# Side-chain variants of a minibinder against a Bacillota HPr domain-containing protein

This site on an HPr domain-containing protein from Bacillota sets exposed hydrophobic side chains beside amides, hydroxyls and open backbone. A binder must cover the nonpolar surface while compensating the polar groups from which it displaces water.

Target sequence: MRERKIKMTPAEVQNFVNEASKCDFDIDISYNHYIVDAKSILGVMGLDFRSILTLQYAGHNDEFERYVSRLAIA

Starting design, a helical minibinder of 93 residues: SEAEKAEKKAIFELATLMKLTLMALEKSDSLKEVYAIIDALAGAMETPSEQAVKLIKQDVKRLLKLRKRDPKKANAIIAEYRKIVEKLLKTLQ

This is the structural model for those sequences.
């Protein structure tokens, strides 16, 4: 299980969800106690973009890792 | 600033499209019918991109597939997403 801390703007949401959707494994994104499917634009648009968001997933996709690294805090 | 106003309009229209899509899902099990509603709504707006419309349609398809298998779970997710989008719309006012 990999965990990544990211930050994104509302403008980046569409690309983030698109990149997450290309992965063949589940990806959760969370803020506080609120957890949504990272592949769901309906869910992700409601996250607090001023806050650090947590990604959790157990798979690997090179394109996704490269994209997430651009958003990563740590 | 004009850039901030443009971004706020884009977020507002996208959130409105999402809210109305979720309301359509509460009233219809037809993928074709909901897709037609999304296209008509997005066409009446200035800012939603083709990518955003595609992602919303993908969500609709997943939710309708889930509703066939587990309607209680799917309806709970739809209701939760509607609450979230309505909260976002209030913060944009």
């Amino acid at each position: 299980m990999r965990e990544r801390k990211i930050k994104m703007t509302p403008a980046e949401v569409q690309n983030f969800v698109n990149e997450a959707s290309k992965c063949d494994f589940d990806i959760d994104i969370s803020y506080n106690h609120y957890i949504v499917d990272a592949k769901s634009i309906l869910g992700v648009m409601g996250l607090d973009f001023r806050s650090i968001l947590t990604l959790q997933y157990a798979g690997h996709n090179d394109e996704f890792e490269r994209y997430v690294s651009r958003l990563a805090i740590a | 600033s004009e850039a901030e106003k443009a971004e706020k309009k884009a977020i507002f229209e996208l959130a409105t499209l999402m809210k109305l899509t979720l309301m359509a899902l509460e009233k219809s099990d037809s993928l074709k019918e909901v897709y037609a509603i999304i296209d008509a709504l997005a066409g009446a707006m200035e800012t939603p991109s083709e990518q955003a419309v595609k992602l919303i349609k993908q969500d609709v398809k997943r939710l309708l597939k889930l509703r066939k298998r587990d309607p209680k779970k799917a309806n709970a997710i739809i209701a939760e997403y509607r609450k979230i989008v309505e909260k976002l719309l209030k913060t944009l006012q």

All structures, and all gains or losses in binding, are computed rather than measured. Each step makes one mutation in the binder and compares the result with the running best.

## Step 1: R62->Q

R62->Q, in helix 3, is computed to be neutral and is not kept. The arginine rests against target K39 and hydrogen bonds to its backbone, whereas glutamine makes no lasting contact. Binder L88 also loses contact with target M45. Binder Q58 takes up a bond to the K39 backbone, which may compensate.

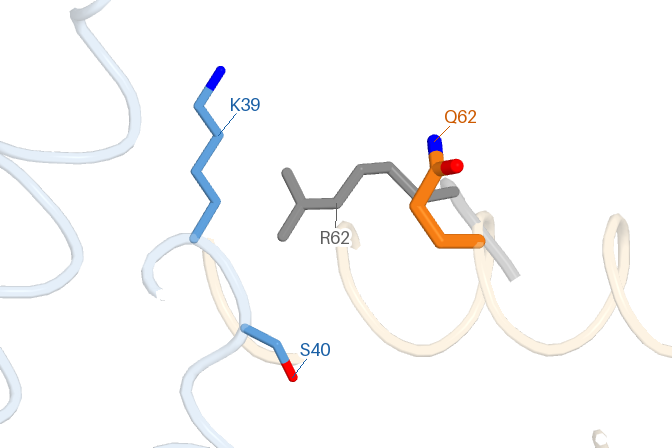
R62->Q near target K39 and S40, with the old side chain in gray, the new one in orange and target residues in blue. The close-ups each come from a single predicted structure, whose polar contacts are dashed; the text follows the consensus of the predictions, so the two can differ.

## Step 2: D59->W

With D59->W, in helix 3, the design is expected to be a much weaker binder. The aspartate hydrogen bonds to target S40 and to the backbone of I41 and L42, an arrangement well suited to a carboxylate. The variant has no reliably modelled complex, but tryptophan probably both forfeits these bonds and crowds the site.

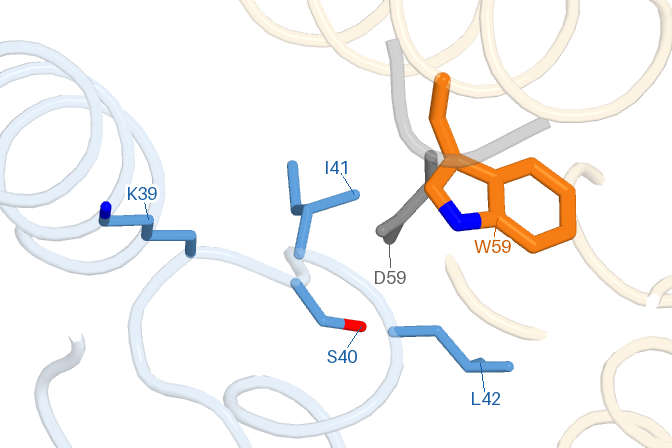
D59->W with target K39, S40, I41 and L42.

## Step 3: A52->R

A52->R is expected to hurt binding. The alanine, early in helix 3, lies against target Q14. The arginine variant cannot be placed on the target with confidence, so a lack of room for its long, charged side chain is only an inference.

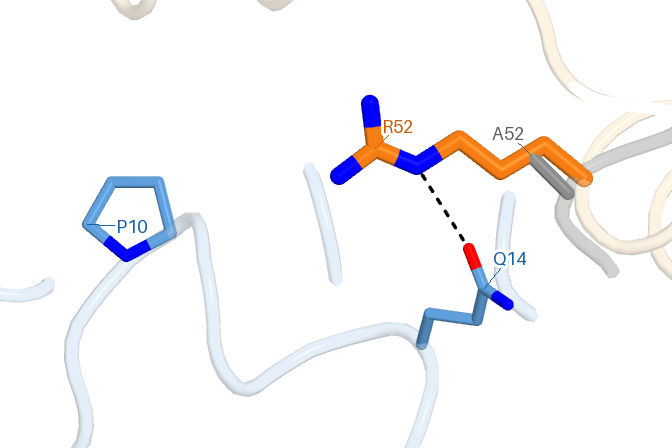
A52->R beside target P10 and Q14.

## Step 4: K54->R

K54->R, in helix 3, is computed to be favorable and enters the running best. The lysine has no persistent target contact. Arginine grazes target N18, and binder Q58 gains a hydrogen bond to target S21, so the benefit may be partly indirect.

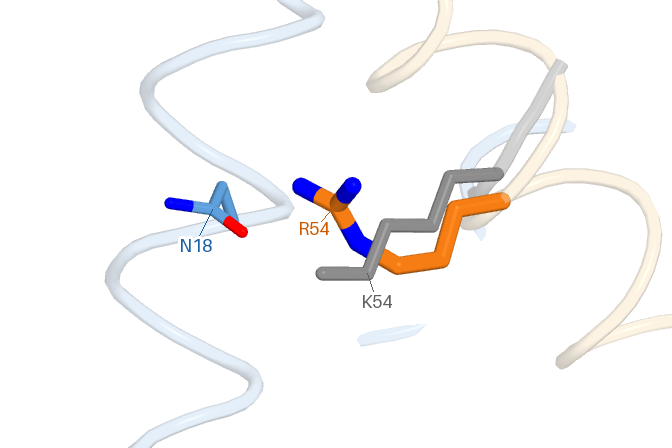
K54->R near target N18.

## Step 5: Y81->R

Y81->R, in helix 4, is expected to help and is carried forward. Both side chains lie against target L42 and G43. The tyrosine hydrogen bonds to target S40 in the starting design but not in the running best, and arginine restores that bond. Its flexible stem may preserve the packing while its polar tip reaches the serine.

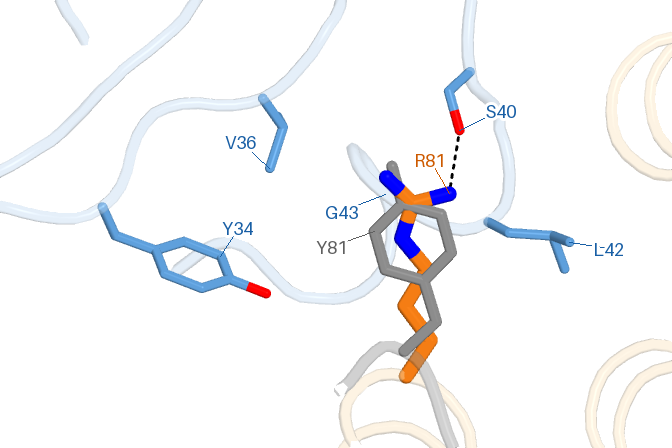
Y81->R among target Y34, S40, L42 and G43.

## Step 6: Q51->S

The Q51->S variant is expected to be a weaker binder. From helix 3, glutamine hydrogen bonds to target Q14 and packs against Q14 and N18, while serine appears too short to do more than brush them. Binder Q58 and R81 also lose their hydrogen bonds to the target, although binder L88 gains contact with target M45.

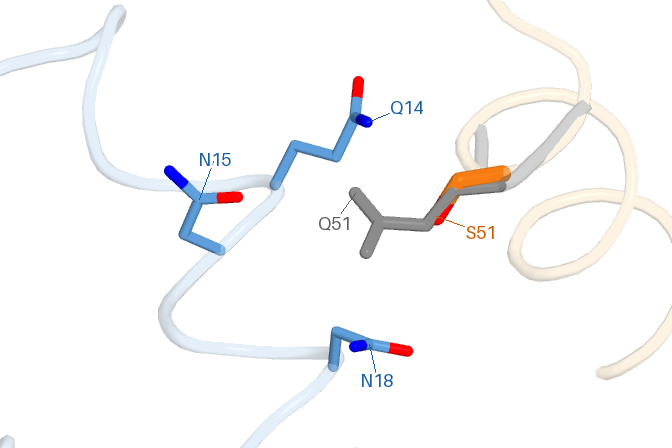
Q51->S with target Q14, N15 and N18.

## Step 7: L88->I

L88->I, in helix 4, leaves predicted binding about the same, and leucine stays. Isoleucine sits more firmly against target M45, which leucine only skims here. Either aliphatic side chain seems adequate.

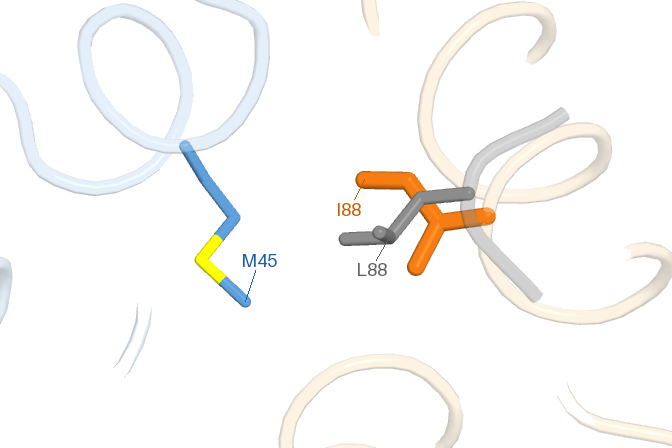
L88->I beside target M45.

## Step 8: L55->S

L55->S, in helix 3, is computed to be strongly unfavorable. Leucine spans target Q14, V17, N18 and I41. Serine retains only I41 of these and hydrogen bonds to the target backbone at K39 and I41. Other contacts rearrange, with binder Q51 releasing target Q14 and helix 1 gaining contacts. The new bonds apparently cannot replace the buried nonpolar surface of leucine.

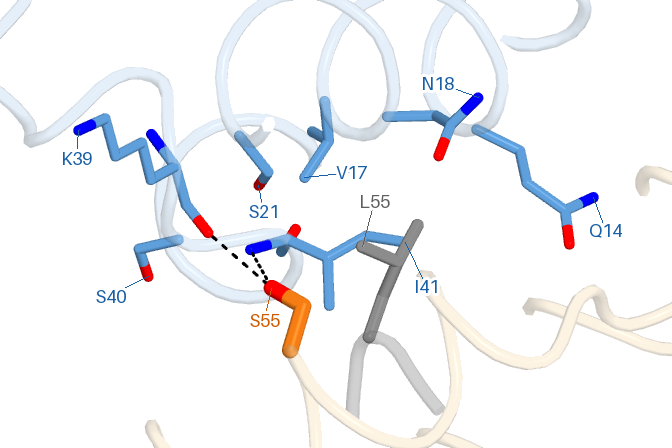
L55->S among target Q14, V17, N18, K39 and I41.

## Step 9: Q51->N

Q51->N is expected to hurt. Asparagine keeps the amide but is one methylene shorter, and it loses the hydrogen bond to target Q14 and most contact with Q14 and N18. As with serine, insufficient reach is the likely cause.

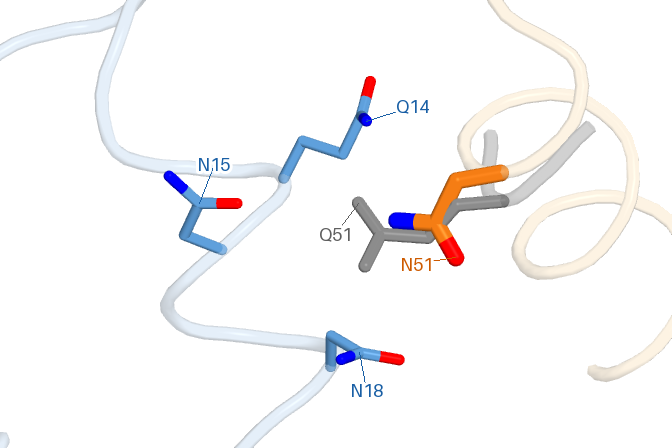
Q51->N with target Q14, N15 and N18.

## Step 10: L55->W

A much weaker binder is expected from L55->W. Leucine fits among target Q14, V17, N18 and I41, but no dependable binding mode emerges with tryptophan. Together with the serine result, this suggests that the position needs moderate size as well as hydrophobicity.

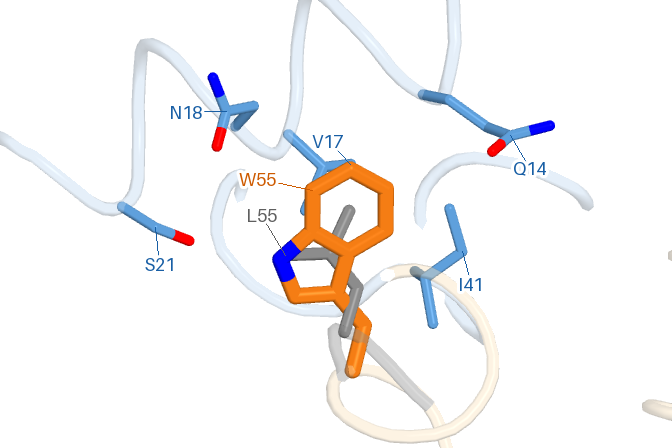
L55->W among target Q14, V17, N18, S21 and I41.

## Step 11: L66->K

L66->K is expected to make little difference and is not adopted. Neither side chain engages the target from this point late in helix 3, which probably explains why a charge is tolerated. Elsewhere, binder A52 regains contact with target Q14.

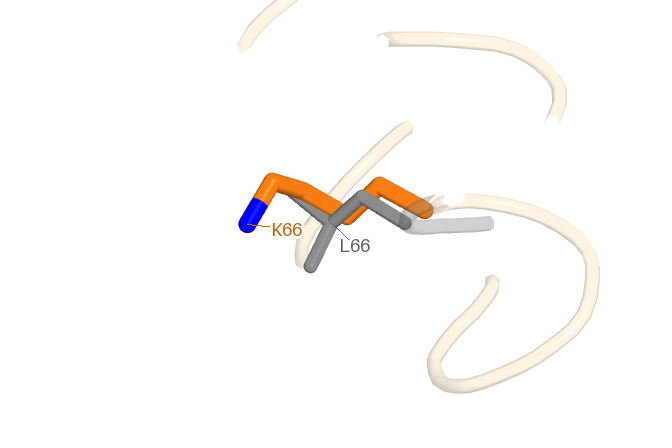
L66->K, with no target residue close enough to be drawn.

## Step 12: I84->A

I84->A, in helix 4, is expected to give a much stronger binder and joins the running best. Isoleucine contacts target Y34 and G46, and alanine only G46. Binder I11, A52 and L88 gain packing against target A11, Q14 and M45, respectively, while binder Q58 loses its bonds to target S21 and K39. Since glycine has no side chain, a small residue opposite it may let the binder settle closer across the interface.

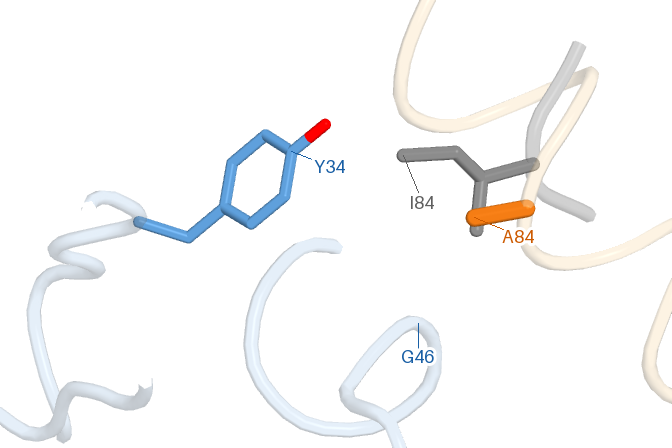
I84->A beside target Y34 and G46.

## Step 13: Q51->L

Q51->L is computed to be neutral, so glutamine remains. Leucine gives up the hydrogen bond to target Q14 but still lies against Q14 and N18. Binder L55 gains contact with Q14 as binder A52 loses it. Set beside serine and asparagine, this suggests that packing matters more here than the hydrogen bond.

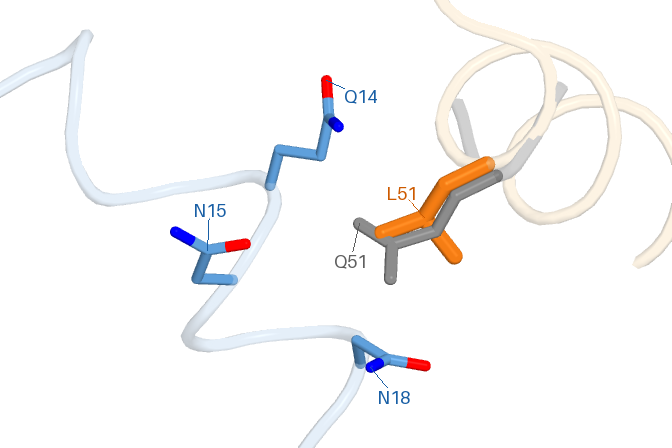
Q51->L with target Q14, N15 and N18.

## Step 14: Q58->K

Predicted binding is essentially unchanged by Q58->K, in helix 3, and the mutation is set aside. Glutamine now only brushes target S21, so little seems to be lost when lysine makes no stable contact. Binder Q51 gains a hydrogen bond to target N18.

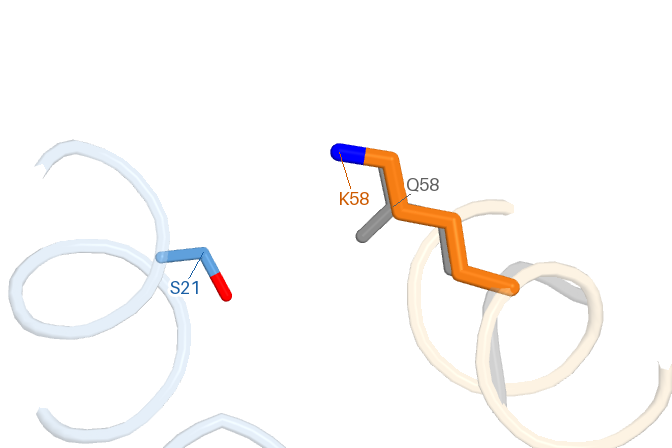
Q58->K near target S21.

## Step 15: M18->Y

M18->Y, in helix 1, is expected to hurt greatly. Methionine covers the hydrophobic patch of target I41, L42 and M45. The tyrosine variant yields no trustworthy complex, possibly because a rigid ring with a polar tip cannot follow that surface as a flexible thioether does.

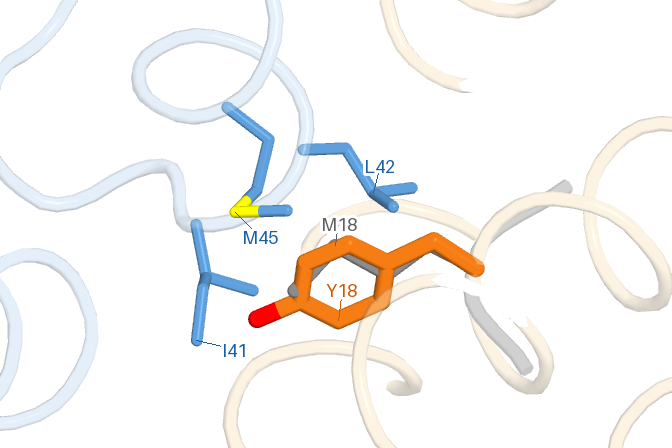
M18->Y with target I41, L42 and M45.

## Step 16: D59->T

D59->T is computed to be highly unfavorable, and the variant's placement on the target is uncertain. Threonine is compact and polar but presumably cannot reproduce the carboxylate's bonds to target S40 and the I41 and L42 backbone. Bulk alone is therefore unlikely to explain this position's sensitivity.

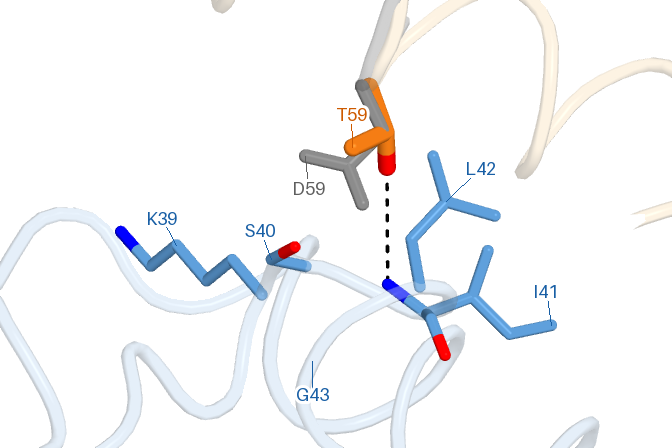
D59->T with target K39, S40, I41, L42 and G43.

## The design with K54->R, Y81->R and I84->A

The best design overall carries these three mutations and is expected to be a much stronger binder than the start.

Final sequence: SEAEKAEKKAIFELATLMKLTLMALEKSDSLKEVYAIIDALAGAMETPSEQAVRLIKQDVKRLLKLRKRDPKKANAIIAERRKAVEKLLKTLQ

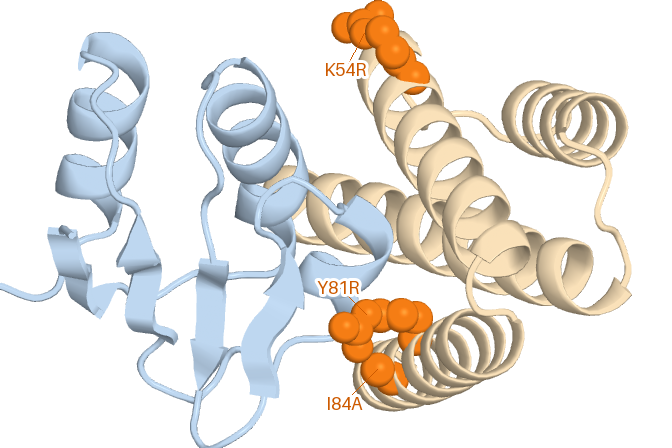
The final complex, with the target in pale blue, the binder in pale orange and the side chains from K54->R, Y81->R and I84->A as orange spheres.

## What this target wants from a binder

The predictions favor a polar anchor beside closely fitted hydrophobic residues. Binder D59 supplies a carboxylate to target S40 and the I41 and L42 backbone, binder L55 fits against target V17, N18 and I41, and binder M18 covers target I41, L42 and M45.

Around this core, they favor alanine at binder position 84, opposite target G46, and glutamine or leucine at 51 to pack against target Q14 and N18. Arginine is preferred at 54 and 81, although the bond from R81 to target S40 does not persist in the final model. Binder positions 58, 62, 66 and 88 each tolerate the one substitution tried.

The predictions argue against replacing D59, shortening Q51, placing arginine at 52 or tyrosine at 18, and making position 55 either small and polar or large and aromatic.